# Antibody variants against Staphylococcus aureus SarT

The target was the HTH-type transcriptional regulator SarT: MNDLKSKSNIKLMKRVLTTYELRKYLKKYFCLTLDNYLVLAYLDVFKNDEGKYFMRDIISYIGIDQSRIVKSVKELSKKGYLNKCRDPHDSRNVIIVVSVKQHNYIKNLLSEININET

The starting Fv, numbered sequentially along each chain, was: VH: EVQLVESGGGLVQPGRSLRLSCTASGFIFRFHEMSWVRQAPGKGLEWVAEINTKRNNLHTEYAESVKGRFTISRDDSKSIVYLQMNSLRTEDTALYYCTRNRHPFRLLTGLVFSKMDVWGKGTTVTVSS VL: DIQMTQSPSSVSASVGDRVTITCRASQSIGSYLNWYQQKPGKAPKLLIYAASTLQSGVPSRFSGSGSGTDFTLTISSLQPEDFASYFCQQSYSTPYTFGGGTKVEME

Predicted structure:
Amino acid sequence: MNDLKSKSNIKLMKRVLTTYELRKYLKKYFCLTLDNYLVLAYLDVFKNDEGKYFMRDIISYIGIDQSRIVKSVKELSKKGYLNKCRDPHDSRNVIIVVSVKQHNYIKNLLSEININET
Amino acid sequence: EVQLVESGGGLVQPGRSLRLSCTASGFIFRFHEMSWVRQAPGKGLEWVAEINTKRNNLHTEYAESVKGRFTISRDDSKSIVYLQMNSLRTEDTALYYCTRNRHPFRLLTGLVFSKMDVWGKGTTVTVSS
Amino acid sequence: DIQMTQSPSSVSASVGDRVTITCRASQSIGSYLNWYQQKPGKAPKLLIYAASTLQSGVPSRFSGSGSGTDFTLTISSLQPEDFASYFCQQSYSTPYTFGGGTKVEME
Repeated sequence: MNDLKSKSNIKLMKRVLTTYELRKYLKKYFCLTLDNYLVLAYLDVFKNDEGKYFMRDIISYIGIDQSRIVKSVKELSKKGYLNKCRDPHDSRNVIIVVSVKQHNYIKNLLSEININET
Repeated sequence: EVQLVESGGGLVQPGRSLRLSCTASGFIFRFHEMSWVRQAPGKGLEWVAEINTKRNNLHTEYAESVKGRFTISRDDSKSIVYLQMNSLRTEDTALYYCTRNRHPFRLLTGLVFSKMDVWGKGTTVTVSS
Repeated sequence: DIQMTQSPSSVSASVGDRVTITCRASQSIGSYLNWYQQKPGKAPKLLIYAASTLQSGVPSRFSGSGSGTDFTLTISSLQPEDFASYFCQQSYSTPYTFGGGTKVEME
């Protein structure tokens, strides 16, 4: 009776499950979480001349829990992809700092991650 | 520029050993599985061995014809992959290629593929009396 | 081990010809099949991966098809630079075996 809805749900379920496969892929080949990948992709897409990014802007754009972005930034900082400091005008704000060398490394890493939409 | 450069080939007698080296440049070496493929004179291609990344415990696989005699290893700090070849036989005579493996991910299906997208020029190993 | 049977072993062709090379696996390998081109004295070059996906920089006259056990490489209009040997390789499970090769030579 409702075969069309069942087939649509199966298709949707399979699409959601590929997100879990993407997580495994990033972990296996690149030692990255999905949240790590999203932060790195943000820094590449929104590259600016100053190499400085407000944590709040990253959180707002990605749209996941602040605690997940903060944890991911800490992990990436430990791995040397970026640095962080306090905003001198408001110490509650965190600024992400990416050097020219770090940006070039991020660009190369993202080019190594071979994800095809089709 | 992505490059793989093999060295260490030569002429040796049966039963002796050789160590091949492959120096990689132009890519982030530690993210890639690496392989050796050989080609006997006038013959086709034979997969020999592969080594996984340190993240995946440096797992190795070997063709049955070389298992127990050959050892693949890597040094990520130098971007070098090695092939230690012991107890060499005349049938090991070949041009030995180093290859880089890459793993495309298909977002639509969640499937991961494997391809040897970069090859060195090879180093010749000749095993004869 | 998965055996890869490639045919024909050689083909004589002229510039402009359509050339078809086949590869059969001894068991189903899904779409885990790659094609390589090798010119005399040169290293192999990847043409196609995942049975039908063209590697970046490879001309569109090359195409791959098939899944399961039977695979085909097609050159739609042979060019002078296409005279070479061609190898299939399964990438499903180790050992990642190659086919025996097909030599495409000038008639």

All structures and outcomes here were predicted rather than measured, so real binding may differ.

## CDR contacts across the site

Step 1 combined VH R55D, F105L and R106Y, and the modelled interface deteriorated. VH Asp55 removed a like-charge pairing with SarT Lys27 but lost the hydrogen bond to its backbone. VH Leu105 kept the phenylalanine's packing against SarT Leu22 and Tyr25 but not Glu21 or Ile115, while VH Tyr106 lay against the target's C-terminus. The pose also shifted, making blame hard to assign.

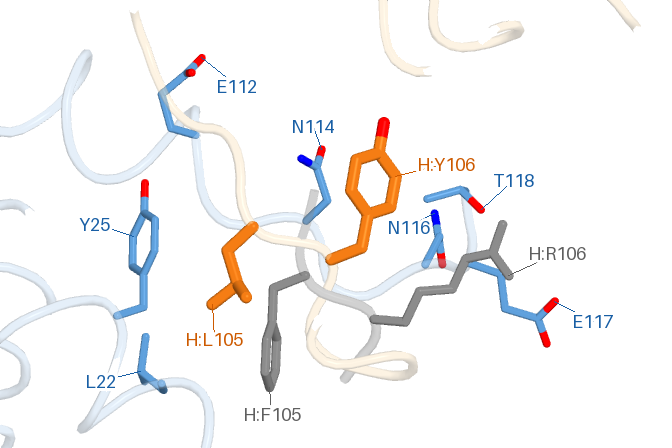
VH F105L and R106Y are shown near SarT Leu22, Tyr25 and Thr118, with old side chains gray, new ones orange and target residues blue. These views use one predicted model apiece and draw its polar contacts as dashes; a bond that most other predictions lack is treated as absent in the text.

Step 2, VH I28L, R55N and L108G, was predicted to be beneficial relative to the start, and all three were kept. VH Leu28 touched SarT Gly80, Tyr81 and Tyr105, whereas isoleucine had followed the helix from Tyr105 to Glu112. VH Asn55 hydrogen-bonded to the backbone of SarT Lys27 and Lys28, plausibly because an amide can donate bonds without repelling lysines. VH Gly108 switched its backbone bond from SarT Glu117 to Glu21.

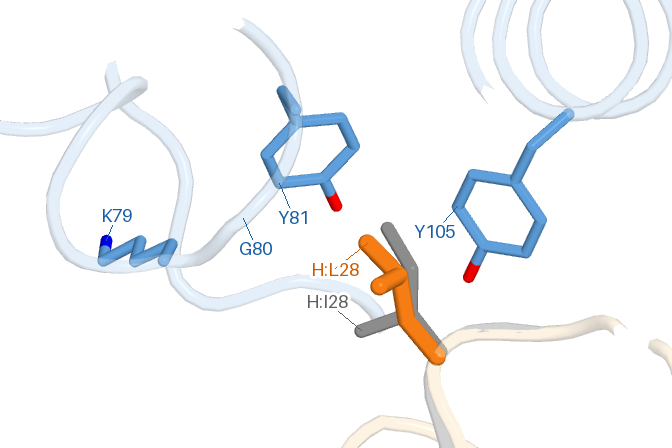
VH I28L is shown near SarT Gly80, Tyr81 and Tyr105, with the old binder overlaid on the new pose.

## The middle of CDR-H3

Step 3 introduced VH L107H and G108K, which were predicted to be strongly deleterious. VH Leu107 had rested against SarT Thr18, Leu22 and Ile115, with VH Gly108 bonded to the target's Glu21. The variant could not be placed reliably, so losing a hydrophobic anchor or crowding the glycine site were only possible explanations.

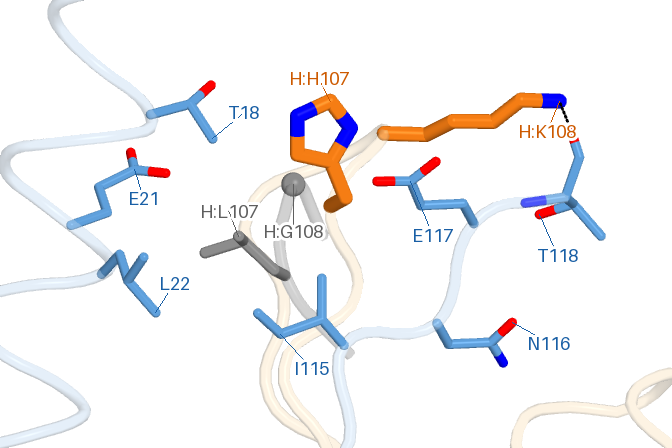
VH L107H and G108K appear with SarT Thr18, Glu21, Leu22 and Ile115.

In step 4, VH G110R was predicted to be neutral and was not kept. Glycine had only grazed SarT Glu21, while arginine lay across Leu17, Thr18 and Glu21. Covering more of this helix brought no evident benefit.

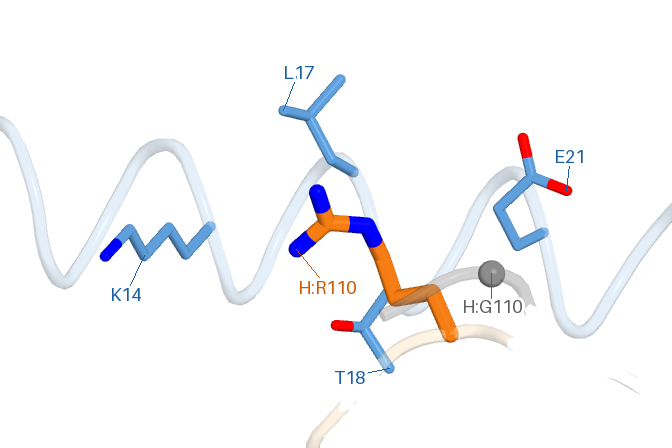
VH G110R is overlaid beside SarT Leu17, Thr18 and Glu21.

With VH F105V, L107N and K115Y in step 5, the modelled interface deteriorated sharply. Previously, VH Phe105 had contacted SarT Glu21 and Tyr25, VH Leu107 had covered SarT Leu22 and Ile115, and VH Lys115 had formed a salt bridge with SarT Glu112. The new contacts were too uncertain to interpret, though removing so much nonpolar surface may have contributed.

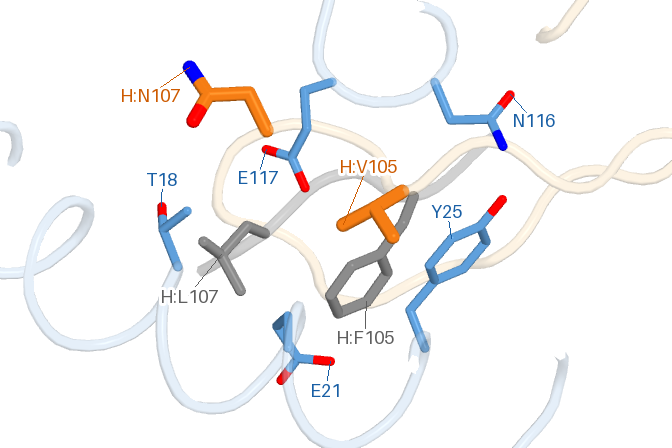
VH F105V and L107N are overlaid near SarT Thr18, Glu21 and Tyr25.

## Around SarT Tyr29 and the C-terminus

Step 6 tried VH N56E, R102F and H103M, a set predicted to be deleterious. VH Glu56 touched SarT Lys28 but lost the bond to its backbone, consistent with losing the amide donor. VH Phe102 traded a salt bridge with SarT Glu112 for broader packing that included Phe30 and Leu109. VH Met103 preserved the contacts with SarT Tyr25 and Tyr29.

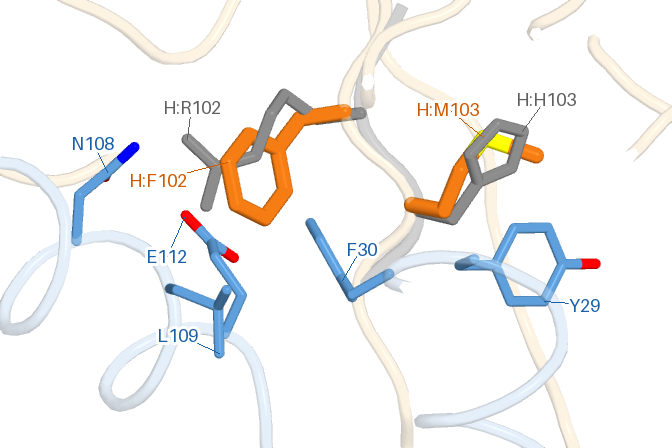
VH R102F and H103M appear with SarT Tyr29, Phe30, Leu109 and Glu112.

The replacements in step 7 were VH R30E, H103P and R106D, and the modelled interface deteriorated. VH Glu30 lost arginine's hydrogen bond to the SarT Lys79 backbone. VH Pro103 kept the existing contacts, although proline may have constrained the loop. VH Asp106 gained hydrogen bonds to SarT Thr118, where arginine had only brushed the nearby strand.

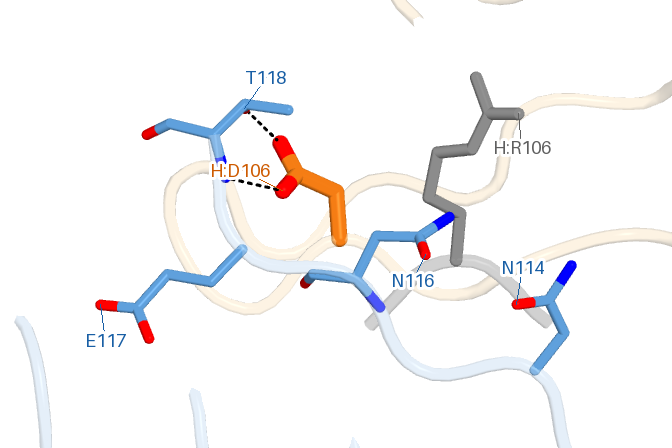
VH R106D is shown beside SarT Asn116, Glu117 and Thr118.

Step 8 paired VH R106D with F113Y; the modelled interface improved, and this became the best design so far. VH Asp106 again bonded to the backbone and side chain of SarT Thr118, and VL Tyr49 gained a bond to SarT Asn116. Neither aromatic residue at VH 113 contacted the target consistently. This suggested that the trouble in step 7 came from VH R30E or H103P.

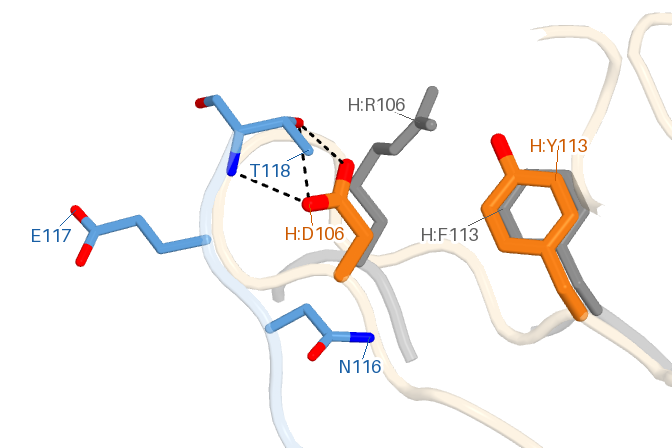
VH R106D and F113Y are overlaid with SarT Asn116, Glu117 and Thr118 in view.

In step 9, VH E33Y, P104V and D106S were together predicted to be beneficial and were carried forward. VH Tyr33 packed against SarT Tyr29, which glutamate had hardly reached, so an aromatic partner may have suited that ring. VH Val104 stayed against SarT Asn114, and VH Ser106 retained only the backbone bond to SarT Thr118. Their individual contributions were not separated.

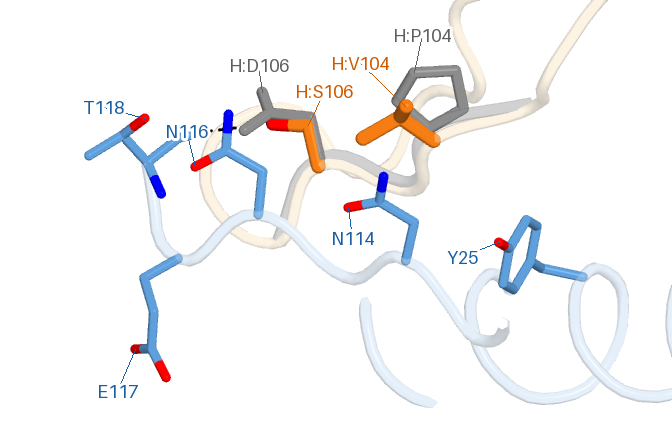
VH D106S and P104V appear with SarT Asn114, Asn116 and Thr118.

## CDR-H3 and its neighbours along the target strand

Step 10, VH R102E, V104A and G110W, left the modelled interface about as good as before and was not retained. VH Glu102 exchanged the salt bridge to SarT Glu112 for a hydrogen bond to Asn114, which VH Ala104 still touched. VH Trp110 spread along the SarT helix from Lys14 to Glu21, but VH Phe105 lost some packing, perhaps offsetting that gain.

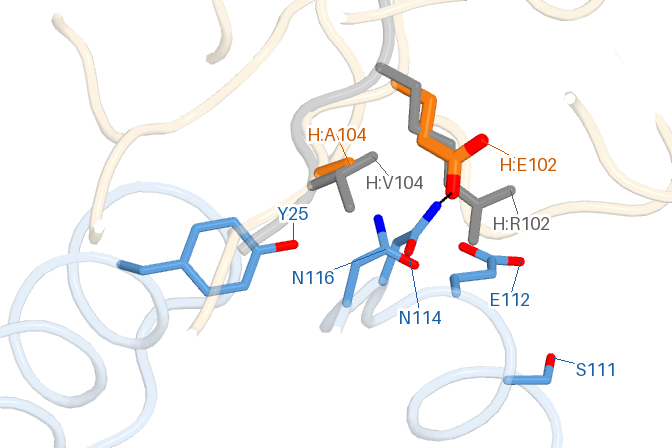
VH R102E and V104A are shown near SarT Glu112 and Asn114.

Step 11 made the reversion VH Y113F, which was predicted to be neutral, so tyrosine stayed. Neither ring made lasting contact with SarT, pointing to VH R106D as the likelier source of the gain in step 8.

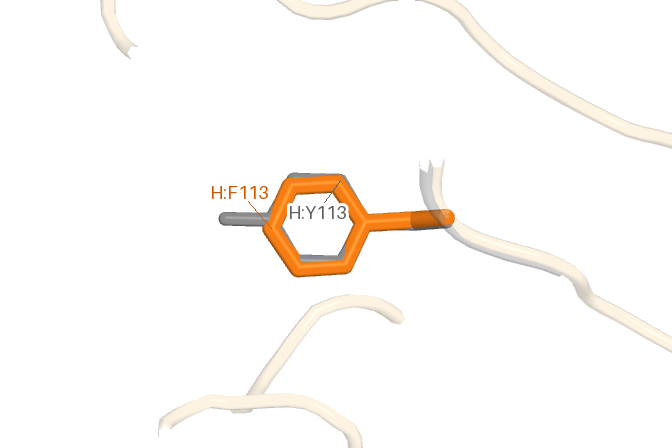
VH Y113F is shown with no target residue close enough to draw.

After VH H103I and L107N in step 12, the modelled interface deteriorated. VH Ile103 added packing against SarT Tyr25. VH Asn107 kept its backbone pairing with SarT Asn116 and bonded to Glu117, but lost Ile115. The polar bond may have been poor compensation for leucine's hydrophobic contact.

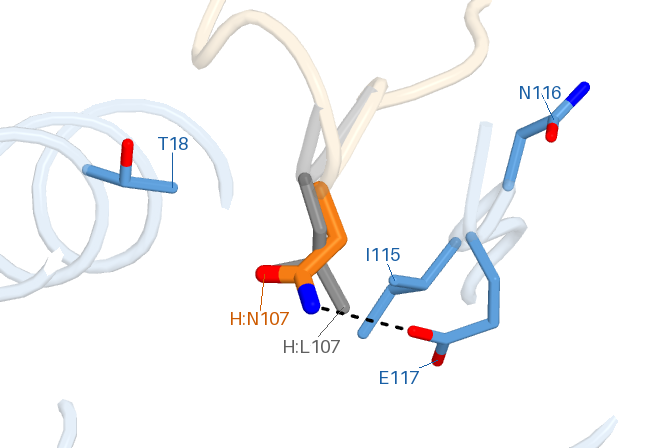
VH L107N appears with SarT Ile115, Asn116 and Glu117.

## CDR-H1 and CDR-H2 beside the target helices

Step 13 brought in VH F27N, Y33I and T109L and was predicted to be deleterious. VH Asn27 reached SarT Tyr105, VH Ile33 still touched SarT Tyr29, and VH Leu109 found no consistent partner. Elsewhere, VH Leu28 lost a backbone bond to SarT Glu112 and VH Leu107 left SarT Ile115, so the cost may have been indirect.

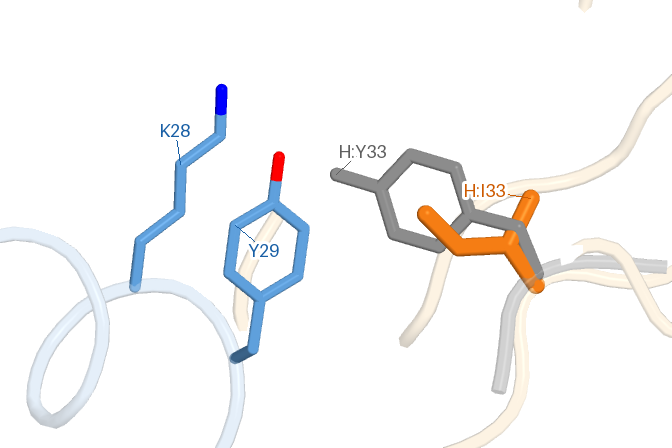
VH Y33I is shown beside SarT Lys28 and Tyr29.

For step 14, VH N55Q, V104T and S106N, the predicted effect was neutral, and none was kept. The longer VH Gln55 bonded to the backbone of SarT Lys28 and Tyr29 instead of Lys27 and Lys28. VH Thr104 and VH Asn106 added bonds to SarT Asn114 and Asn116, respectively, while some contacts with the preceding helix disappeared.

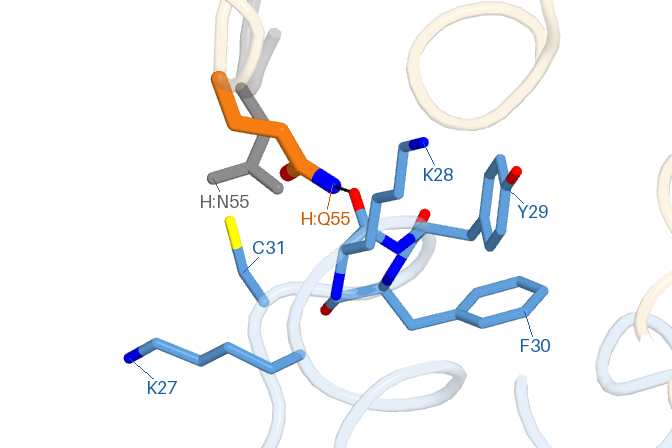
VH N55Q appears with SarT Lys27, Lys28, Tyr29 and Cys31.

## CDR-H3 near SarT Asn114

Step 15 combined VH V104T and S106R and was predicted to be neutral, leaving the best design so far in place. VH Thr104 again bonded to SarT Asn114. VH Arg106 touched SarT Thr118 without serine's hydrogen bond, and VL Tyr49 lost its bond to SarT Asn116, so gains and losses may have cancelled.

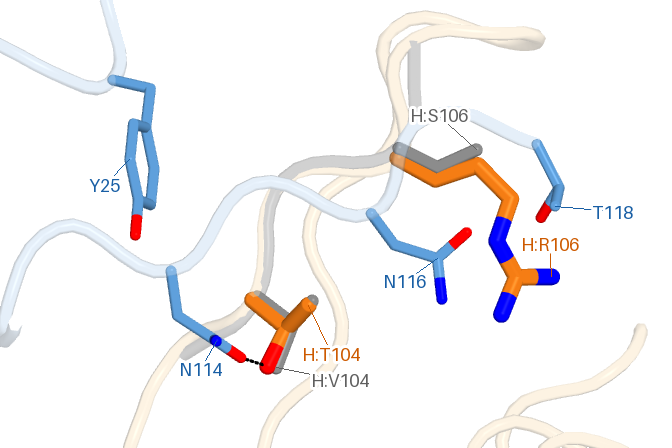
VH V104T and S106R are shown near SarT Asn114, Asn116 and Thr118.

Step 16 made the single replacement VH R102T; the modelled interface improved, and it was kept. Arginine had formed a salt bridge with SarT Glu112 and bonded to the backbone of Ser111 and Glu112, whereas threonine only skimmed SarT Asn114. VH Val104 and VH Leu107 both gained packing against SarT Asn116. A smaller residue may have let the loop settle, though the contacts did not fully explain the result.

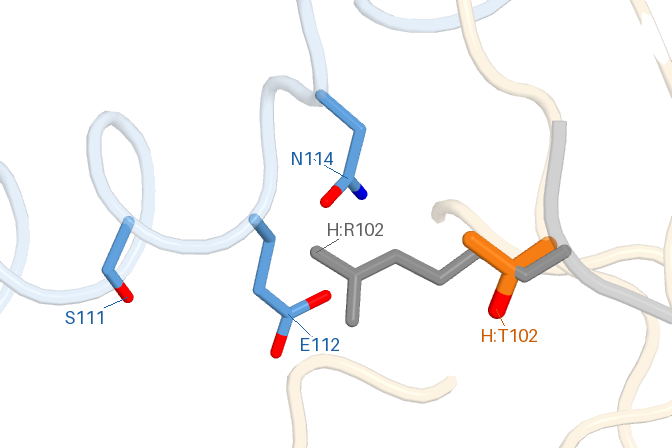
VH R102T appears with SarT Ser111, Glu112 and Asn114.

## The interface as a whole

The overall best design came from step 16 and was predicted to be far better than the start. It carried VH I28L, E33Y, R55N, R102T, P104V, R106S, L108G and F113Y.

Its sequence was: VH: EVQLVESGGGLVQPGRSLRLSCTASGFLFRFHYMSWVRQAPGKGLEWVAEINTKNNNLHTEYAESVKGRFTISRDDSKSIVYLQMNSLRTEDTALYYCTRNTHVFSLGTGLVYSKMDVWGKGTTVTVSS VL: DIQMTQSPSSVSASVGDRVTITCRASQSIGSYLNWYQQKPGKAPKLLIYAASTLQSGVPSRFSGSGSGTDFTLTISSLQPEDFASYFCQQSYSTPYTFGGGTKVEME

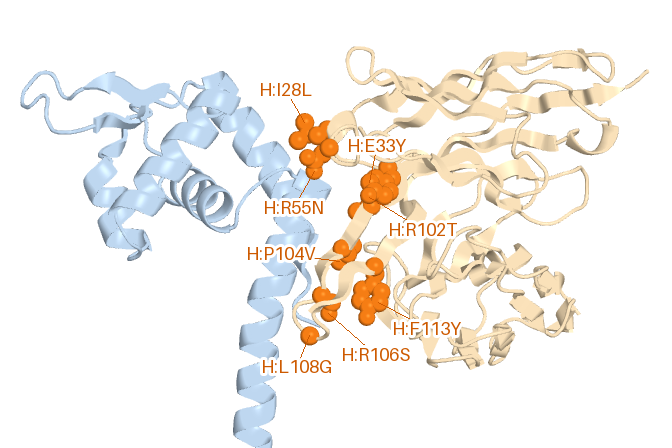
The final complex is shown with SarT pale blue, the Fv pale orange and side chains that differ from the start as orange spheres.

The predictions favored a CDR-H3 that paired its backbone with SarT Asn114, Asn116 and Glu117, with hydrophobic VH Phe105 against the target's Leu22 and Tyr25 and VH Leu107 against its Ile115. Around that core, the favored design placed VH Leu28 and VH Phe31 against SarT Leu109, aromatic VH Tyr33 against SarT Tyr29, and neutral amides at VH 55 and 56 beside the target backbone. It also had a short polar residue at VH 106 and glycine at VH 108. Threonine at VH 102 was the only gain shown by a single replacement.

The predictions argued against shrinking VH Phe105, making VH Leu107 polar or putting acids at VH 30, 55 or 56, although each was tested alongside other replacements. Bulk at VH 110 and an extra hydrogen bond at VH 104 added contacts without an evident predicted benefit.